# Mutations in a minibinder against outer membrane protein H

The target was outer membrane protein H from Gammaproteobacteria. Its site was a largely helical surface that mixed polar side chains with exposed hydrophobic ones.

Target sequence: MRKTWPLILFLFGWILPISNSCAEGKIGYVDMNALINQSPQILAANQTLTTEFEEQNNRISQQEADLQLLENTISKEGNFMTPDKLLELQERTRILDRQVRRAKEDMKDSITIRNSQLVDDVQNKIKTVVAEYAEANGYDAILINAILYANKNIDITDEILQKLRADYSSGE

Starting binder sequence: DESDYDQALYIINYAIVGFVNGNPDDAIKLLLRLPDNDDEEIPSLVKKLASILLNLPPDDDDSEYIRRFAKYILRR

Predicted complex (target, then binder):
Amino acid sequence: MRKTWPLILFLFGWILPISNSCAEGKIGYVDMNALINQSPQILAANQTLTTEFEEQNNRISQQEADLQLLENTISKEGNFMTPDKLLELQERTRILDRQVRRAKEDMKDSITIRNSQLVDDVQNKIKTVVAEYAEANGYDAILINAILYANKNIDITDEILQKLRADYSSGE
Amino acid sequence: DESDYDQALYIINYAIVGFVNGNPDDAIKLLLRLPDNDDEEIPSLVKKLASILLNLPPDDDDSEYIRRFAKYILRR
């Protein structure tokens, strides 16, 4: 008779489950319209635009004043003029009117292009500041549009706006 | 008054962008709500922007509100 004694050491070694600590994505939200419209960078863009177009605008204002003077002279004194004098003033008025309209259209075309460039520069600055803030604060994504709901705790608009103001003061 | 200055610049800038891009609705609504405060000095930059807006060619019906605002600013 063979005596086998299996010494079953009951090792209750529970292998602890490896907890998969899933890092959840950190999502932020910005109101891009608020950032553009309240940033000091857009105020600086307005100053640049007015400085660049001031002389052109002053010339148009002067031409408009001269046109109004010619029109008033014809309206008030036309019946007391010789036919040749009246024809001369009417021709000068017609030429100046065309020049004023052309100058206004030229300024509109130039302002359209320049303002678009300045706004694009502000948008690019904002995008850079948002990206830097997101990296420094561990954000995985920043949402700007097309969301049904955003918790105010994920809204970083004010933080970005403060950074934009700080960058403006330092000349960045 | 600093809030009124910033609001005026926001409205004028948005009116220029809206005039150029054809979407001025929000800026036009704000233009009609500007505070009637005759005692506050209007900054030179705001007057220069208003002068530019008046010299831009009229664009359909939307330019009426922008021109009312620009005239209000320059009258001050």
């Amino acid at each position: 008779m063979r005596k086998t004694w299996p010494l079953i050491l009951f090792l209750f070694g529970w292998i602890l489950p490896i907890s998969n600590s899933c890092a959840e994505g950190k999502i932020g939200y910005v109101d891009m319209n608020a950032l553009i419209n309240q940033s000091p960078q857009i105020l600086a863009a307005n100053q640049t635009l007015t400085t660049e177009f001031e002389e052109q605008n002053n010339r148009i204002s002067q031409q408009e004043a001269d046109l109004q003077l010619l029109e008033n002279t014809i309206s008030k004194e036309g019946n007391f003029m010789t036919p040749d004098k009246l024809l001369e003033l009417q021709e000068r008025t017609r030429i100046l009117d065309r020049q004023v309209r052309r100058a206004k259209e030229d300024m509109k075309d130039s302002i359209t292009i320049r303002n678009s460039q300045l706004v694009d520069d502000v948008q690019n600055k904002i995008k850079t500041v948002v990206a830097e803030y997101a990296e420094a604060n561990g954000y995985d994504a920043i949402l700007i549009n097309a969301i049904l709901y955003a918790n105010k705790n994920i809204d970083i608009t004010d933080e970005i706006l403060q950074k934009l103001r700080a960058d403006y003061s330092s000349g960045e | 008054d600093e809030s009124d200055y910033d609001q005026a610049l926001y409205i004028i800038n948005y009116a220029i962008v809206g005039f150029v891009n054809g979407n001025p609705d929000d800026a036009i609504k704000l233009l009609l709500r500007l505070p009637d405060n005759d005692d506050e000095e209007i900054p030179s930059l705001v007057k220069k922007l208003a002068s530019i807006l008046l010299n831009l060619p009229p664009d359909d019906d939307d330019s009426e509100y922008i021109r009312r605002f620009a005239k209000y600013i320059l009258r001050r």

The 76-residue minibinder engaged this site mainly through helices 1 and 3. On helix 1, binder L9, Y10, N13 and V20 touched target L43, N37, N46 and T112, respectively. Helix 3 ran along target residues N46 to S61, with a salt bridge from binder K48 to target E54, and the following loop met target K104, E105 and K108.

All structures and effects on binding described here were computed, and none was measured. Each trial was compared with the parent sequence, the best design up to that point.

## Trial 1: F19E and I52Y

F19E with I52Y was predicted to impair binding severely. In the parent sequence, binder F19 on helix 1 grazed target K108, while binder I52 on helix 3 rested against target T50 and N57. The variant could not be placed reliably on the target and was discarded. Tyrosine may have been too bulky, or glutamate costly to shield from water, but the two effects could not be separated.

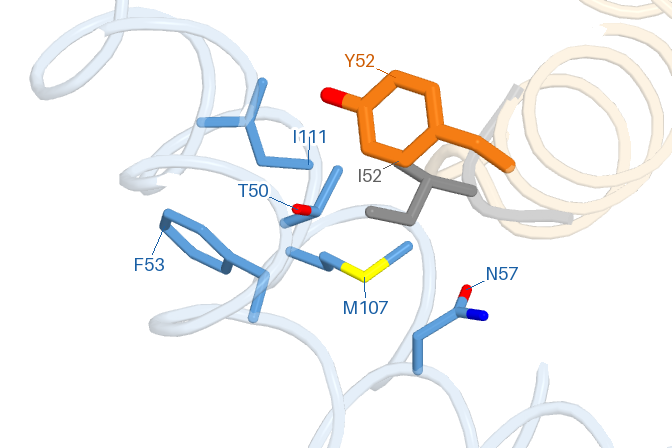
I52Y overlaid on the parent pose near target T50, F53 and N57, with the old side chain gray, the new one orange and target residues blue. Each close-up shows one of several predicted models, with close polar atoms joined by dashes; the discussion ignores those that don't recur across predictions.

## Trial 2: Y10F and L45M

Y10F with L45M left predicted binding essentially unchanged, and neither was retained. On helix 1, binder F10 kept the tyrosine's contact with target N37 and added Q38, suggesting that the hydroxyl was dispensable. On helix 3, binder M45 still reached target T50 but no longer Q47. Methionine, also sizeable and nonpolar, appeared to be an adequate substitute for leucine.

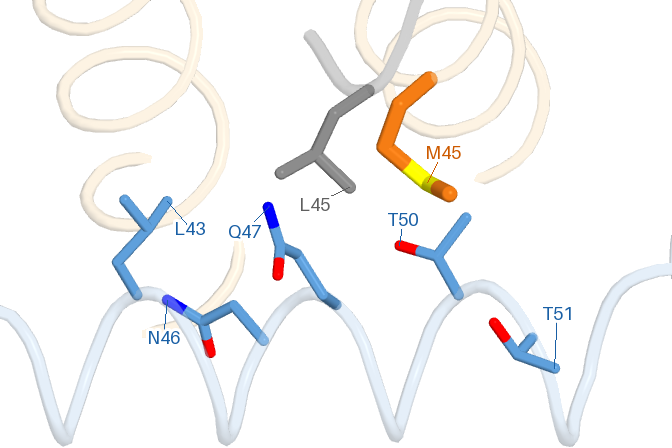
L45M beside target L43, N46, Q47, T50 and T51.

## Trial 3: Y10L and V17I

Y10L and V17I, both on helix 1, were expected to have little effect on affinity and were not kept. Binder L10 preserved the contact with target N37, so an aromatic ring seemed unnecessary there. Binder residue 17 only brushed target N115 as either valine or isoleucine. Elsewhere, binder L49 loosened from target T50.

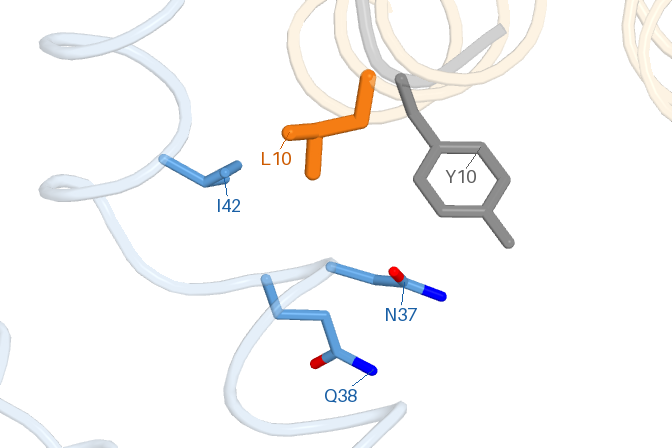
Y10L beside target N37, Q38 and I42.

## Trial 4: D59S

The loop mutation D59S was predicted to improve binding and entered the parent sequence. Binder D59 had made only glancing contact with target K108, and serine had no persistent partner. The changes lay elsewhere: binder D6 formed a salt bridge with target R165, and binder Y5 and L9 met target L43 and Q38, respectively. Meanwhile, binder N13, V20 and K48 lost packing against target N46, T112 and E54, respectively. The local contacts did not explain the result, although the altered loop may have let the binder settle differently.

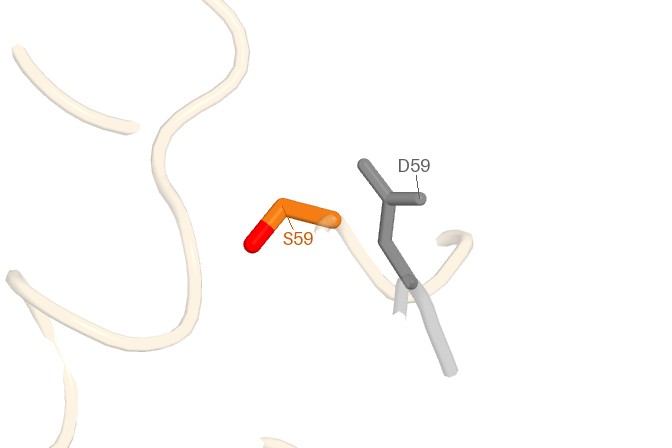
D59S, with the earlier binder overlaid on the new pose and no target residue near enough to draw.

## Trial 5: N55T and P57L

N55T with P57L gave a predicted gain in binding, and both were carried forward. Near the end of helix 3, binder T55 preserved the asparagine's hydrogen bonds to target N57 and S61 and its packing against I60. The bond to the backbone of target N57 disappeared, while the threonine's own backbone bonded to target K104.

In the loop, binder P57 had lain against target K104, E105 and K108, whereas leucine only skimmed K104. Binder V20, K48 and L56 gained contacts with target N115, T51 and K104, respectively. Removing the rigid proline may have helped the helix end adjust, but neither mutation was tested alone.

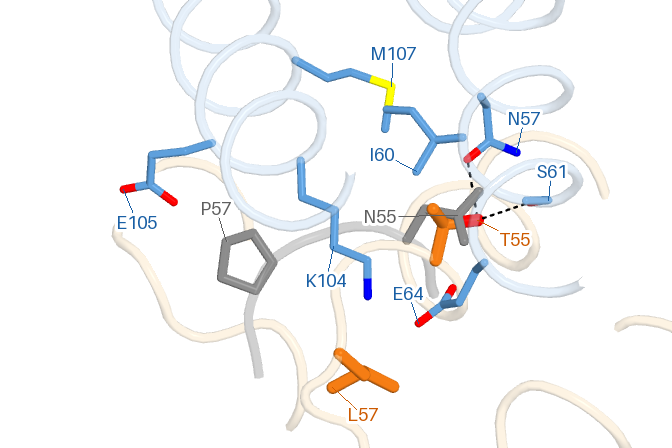
N55T and P57L near target N57, I60, S61, K104 and E105.

## Trial 6: Y14L and L45A

Y14L with L45A was expected to reduce affinity greatly and was rejected. Binder Y14 on helix 1 had scarcely reached target N37, while binder L45 had nestled against target N46, Q47 and T50. No dependable bound arrangement emerged for the variant. Alanine probably left that patch uncovered, although loss of the tyrosine could also have contributed.

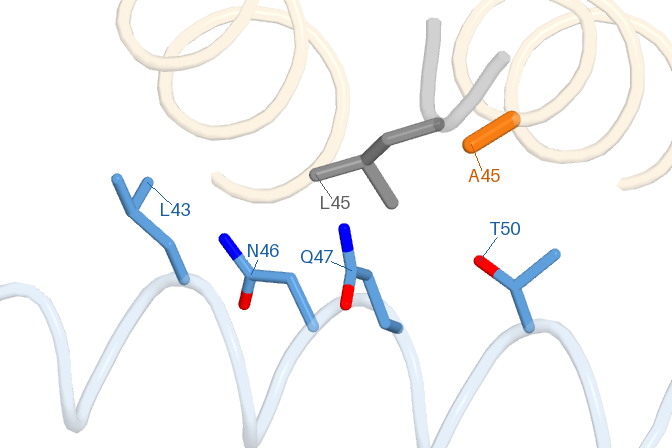
L45A beside target L43, N46, Q47 and T50.

## Trial 7: D6L and L49K

A large predicted loss of binding followed D6L with L49K, so the parent sequence stood. On helix 1, binder residue 6 exchanged its salt bridge with target R165 for packing against L43. On helix 3, binder L49 had lightly touched target T50, whereas lysine hydrogen-bonded to T50 and the backbone of N46. The binder shifted, and its Y5, L9 and N13 lost their respective interactions with target L43, Q38 and N37. The new bonds apparently could not offset the missing ion pair, the cost of bringing a charge into the interface, or both.

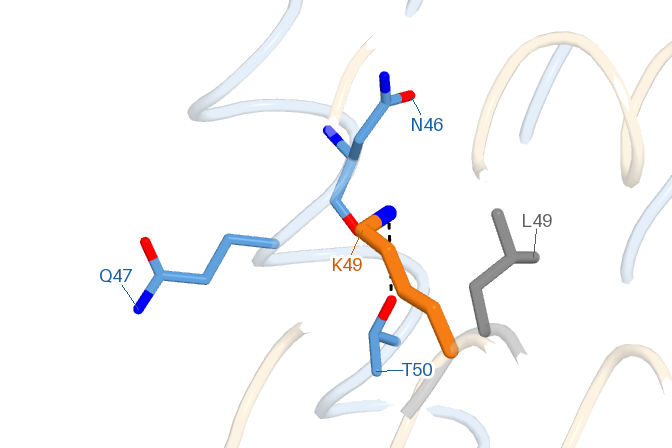
L49K beside target N46, Q47 and T50.

## Trial 8: T55D

T55D was predicted to weaken binding sharply and was dropped. Binder T55 had combined hydrogen bonds to target N57, S61 and K104 with packing against I60, but the variant had no credible placement. Asparagine, which is similar in size to aspartate, had been accommodated here. Negative charge, perhaps unfavorable near target E54, was therefore a likelier cause than size.

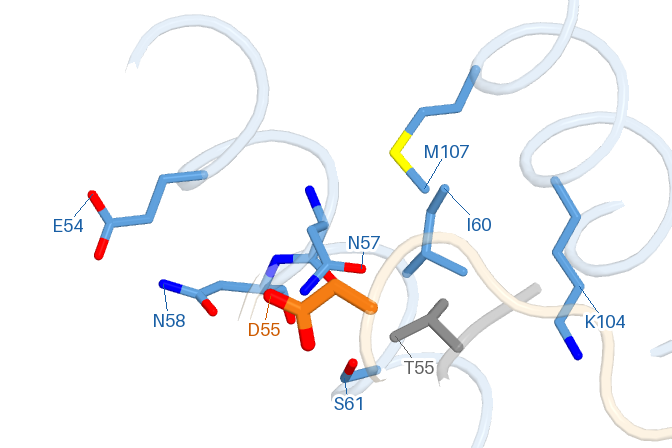
T55D overlaid on the parent pose near target E54, N57, I60, S61 and K104.

## Trial 9: L9I

L9I was expected to enhance affinity and was adopted. On helix 1, binder L9 had contacted target Q38 and L43. Isoleucine kept these partners and also reached target S39 and P40, while binder N13 gained a hydrogen bond to target N46. Because the two side chains are isomers, the benefit probably came from shape, with branching nearer the backbone fitting this surface more closely.

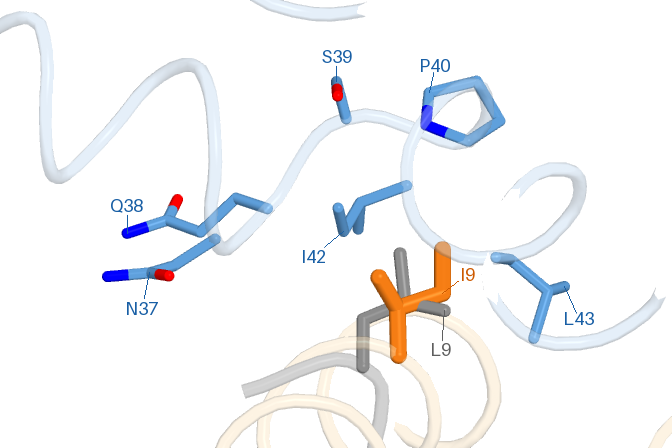
L9I beside target Q38, S39, P40 and L43.

## Trial 10: D6P

D6P was predicted to impair binding and was not retained. Proline could not form the aspartate's salt bridge and hardly touched target R165. Binder N13 also lost its hydrogen bond to target N46, and binder K48 its packing against target E54, although binder T55 reached target M107. The missing charge was a plausible cause, as was proline's tendency to distort a helix.

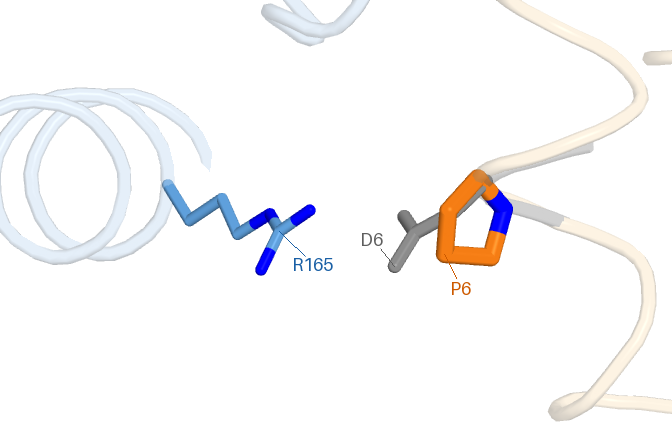
D6P beside target R165.

## Trial 11: S44T

S44T made no appreciable difference to predicted binding, and serine was kept. Neither side chain at this position on binder helix 3 held a lasting contact with the target, consistent with a conservative exchange outside the interface.

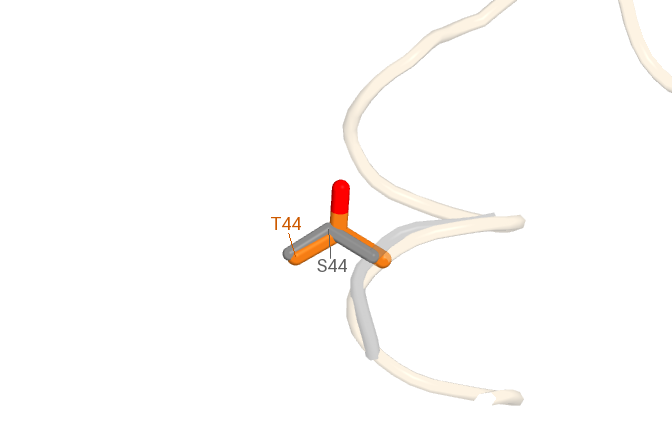
S44T, with no target residue near enough to draw.

## Trial 12: Y10E and I16V

Y10E with I16V was predicted to strengthen binding, and both joined the parent sequence. Binder Y10 had rested on target N37, whereas glutamate only grazed N37 and Q38. Further along helix 1, binder V16 kept the isoleucine's contact with target N46 but lost that with target L49. This reduced packing did not account for the outcome, and neither mutation could be credited individually.

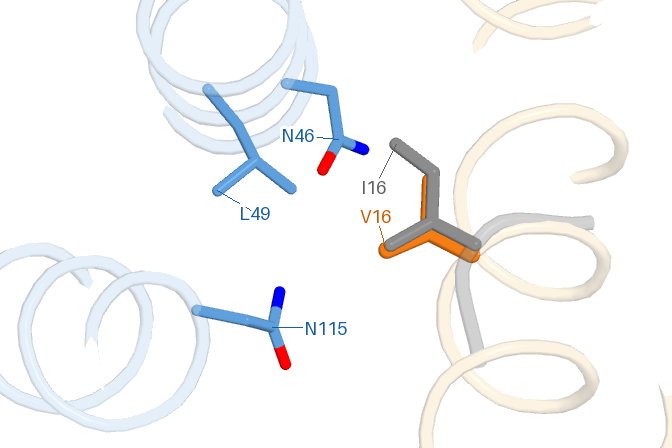
I16V beside target N46, L49 and N115.

## Trial 13: I28T

I28T produced a large predicted loss of binding and was discarded. Binder I28 lay on helix 2 without any sustained target contact, yet the variant could not be positioned with confidence. Interface contacts thus offered no explanation. The smaller, more polar threonine may have disturbed the internal packing that supported helices 1 and 3.

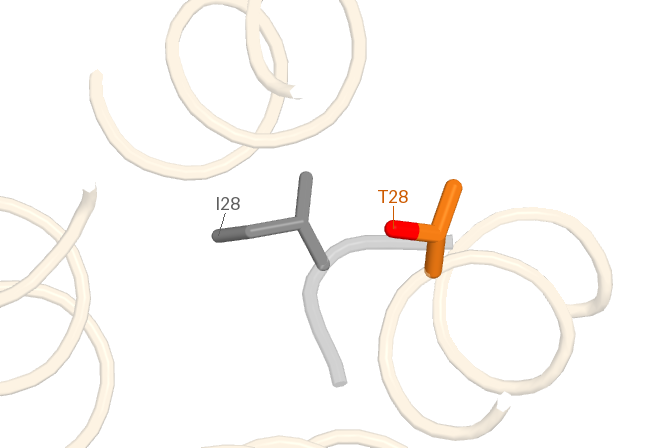
I28T overlaid on the parent pose, with no target residue near enough to draw.

## Trial 14: N13L

N13L was expected to reduce affinity drastically, so asparagine stayed. On helix 1, binder N13 had hydrogen-bonded to target N37 and N46 while lying against I42. The variant yielded no reliable complex. Leucine is comparable in size but has no hydrogen-bonding groups on its side chain, so it probably left these target amides without a partner.

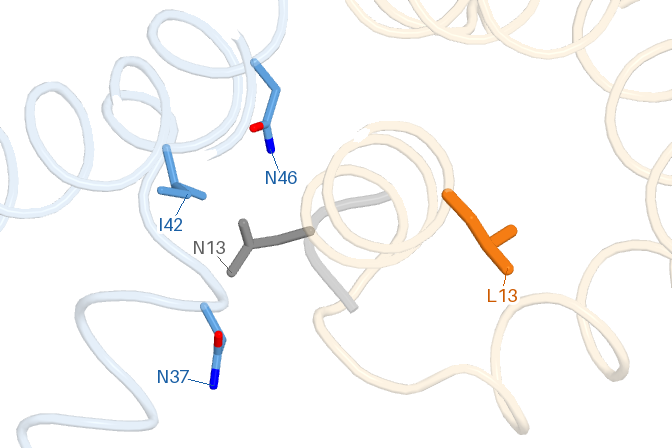
N13L overlaid on the parent pose near target N37, I42 and N46.

## Trial 15: I12Q and L45T

I12Q with L45T was predicted to weaken binding greatly and was rejected. Binder L45 had spanned target L43, N46, Q47 and T50, whereas threonine reached only N46 and Q47. On helix 1, binder I12 had brushed target L43 and N46, and glutamine settled against L43. Binder Y14 and E41 also lost their hydrogen bonds to target N37 and Q47, respectively. Reduced nonpolar coverage by residue 45 was a likely factor, though it was not isolated.

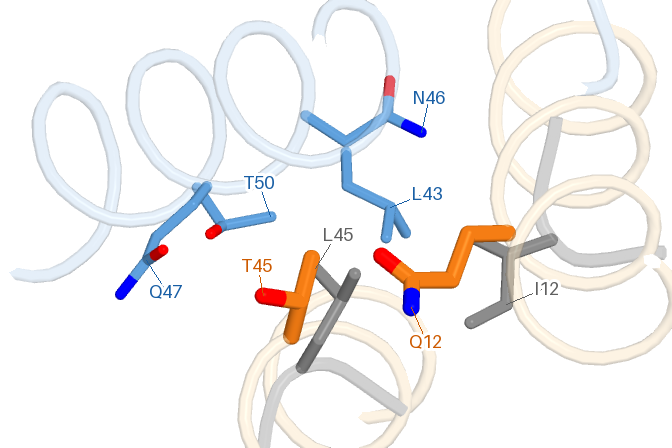
L45T and I12Q beside target L43, N46, Q47 and T50.

## Trial 16: V20L and L45T

For V20L with L45T, the predicted loss of binding was large, and neither was kept. Binder residue 20 traded target T112 for I111 while retaining N115, and binder T45 contacted only target Q47. Binder V16 and F19 lost packing against target N46 and I111, and binder E41 lost its hydrogen bond to target Q47. A similar outcome with a different accompanying mutation cast further suspicion on L45T without clearing V20L.

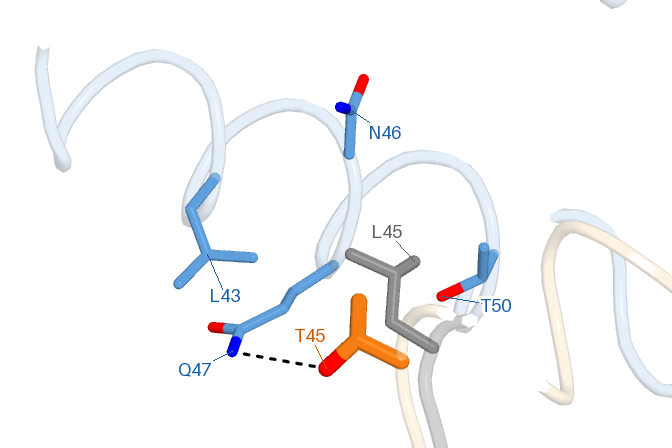
L45T beside target L43, N46, Q47 and T50.

## Trial 17: Y14T and I42K

Y14T with I42K was predicted to impair binding severely and was dropped. In the parent sequence, binder Y14 both touched and hydrogen-bonded to target N37, and binder I42 on helix 3 lay against target L43. Neither replacement maintained contact with the target, and binder N13 lost its bond to target N46. A new backbone hydrogen bond between binder E10 and target N37 did not compensate. Threonine was perhaps too short, or lysine poorly suited to a hydrophobic partner.

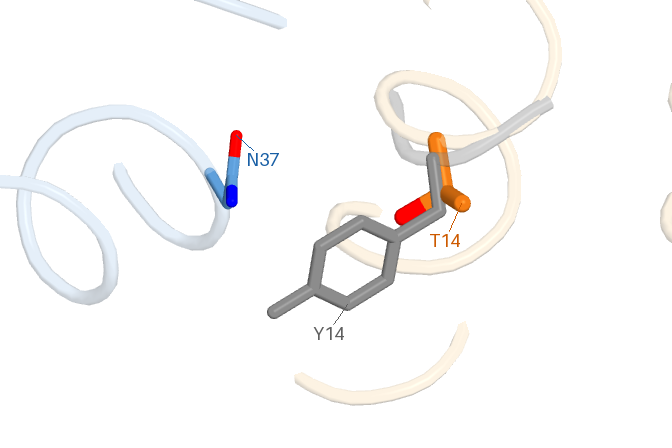
Y14T beside target N37.

## The resulting design

The best design came from trial 12 and carried L9I, Y10E, I16V, N55T, P57L and D59S. Together, these mutations were predicted to improve binding greatly over the starting design, and the interface was modelled with confidence.

Final binder sequence: DESDYDQAIEIINYAVVGFVNGNPDDAIKLLLRLPDNDDEEIPSLVKKLASILLTLLPSDDDSEYIRRFAKYILRR

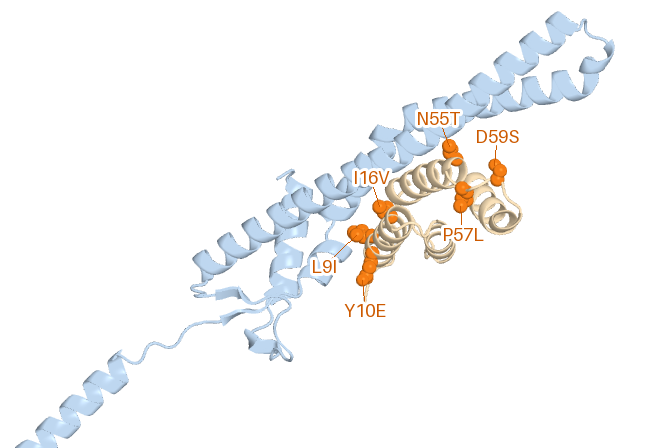
The final complex, with the target pale blue, the binder pale orange and side chains that differ from the start as orange spheres.

## What the predictions favored

The predictions favored nonpolar coverage of the target from P40 to T50, with isoleucine at binder position 9 and leucine, or possibly methionine, at 45. Binder Y5 and I42 added packing around target L43. The preferred polar partners were binder D6 for target R165, binder N13 for target N37 and N46, and an uncharged hydrogen-bonding residue such as threonine at binder position 55 for target N57 and S61.

Binder Y14, F19, V20 and I52 also carried the interface, although they were changed only in paired mutations. The salt bridge from binder K48 to target E54 and the packing of binder L56 against target K104, M107 and K108 were never tested directly. Binder position 10 accepted varied side chains, and serine was preferred to aspartate at 59.

The predictions argued against proline at binder position 6, leucine at 13, aspartate at 55 and threonine at 28, even though the last lay outside the interface. With less certainty, because the evidence came from pairs, they also disfavored short side chains at 45, loss of tyrosine at 14, a bulky ring at 52, and new charges at 19, 42 or 49.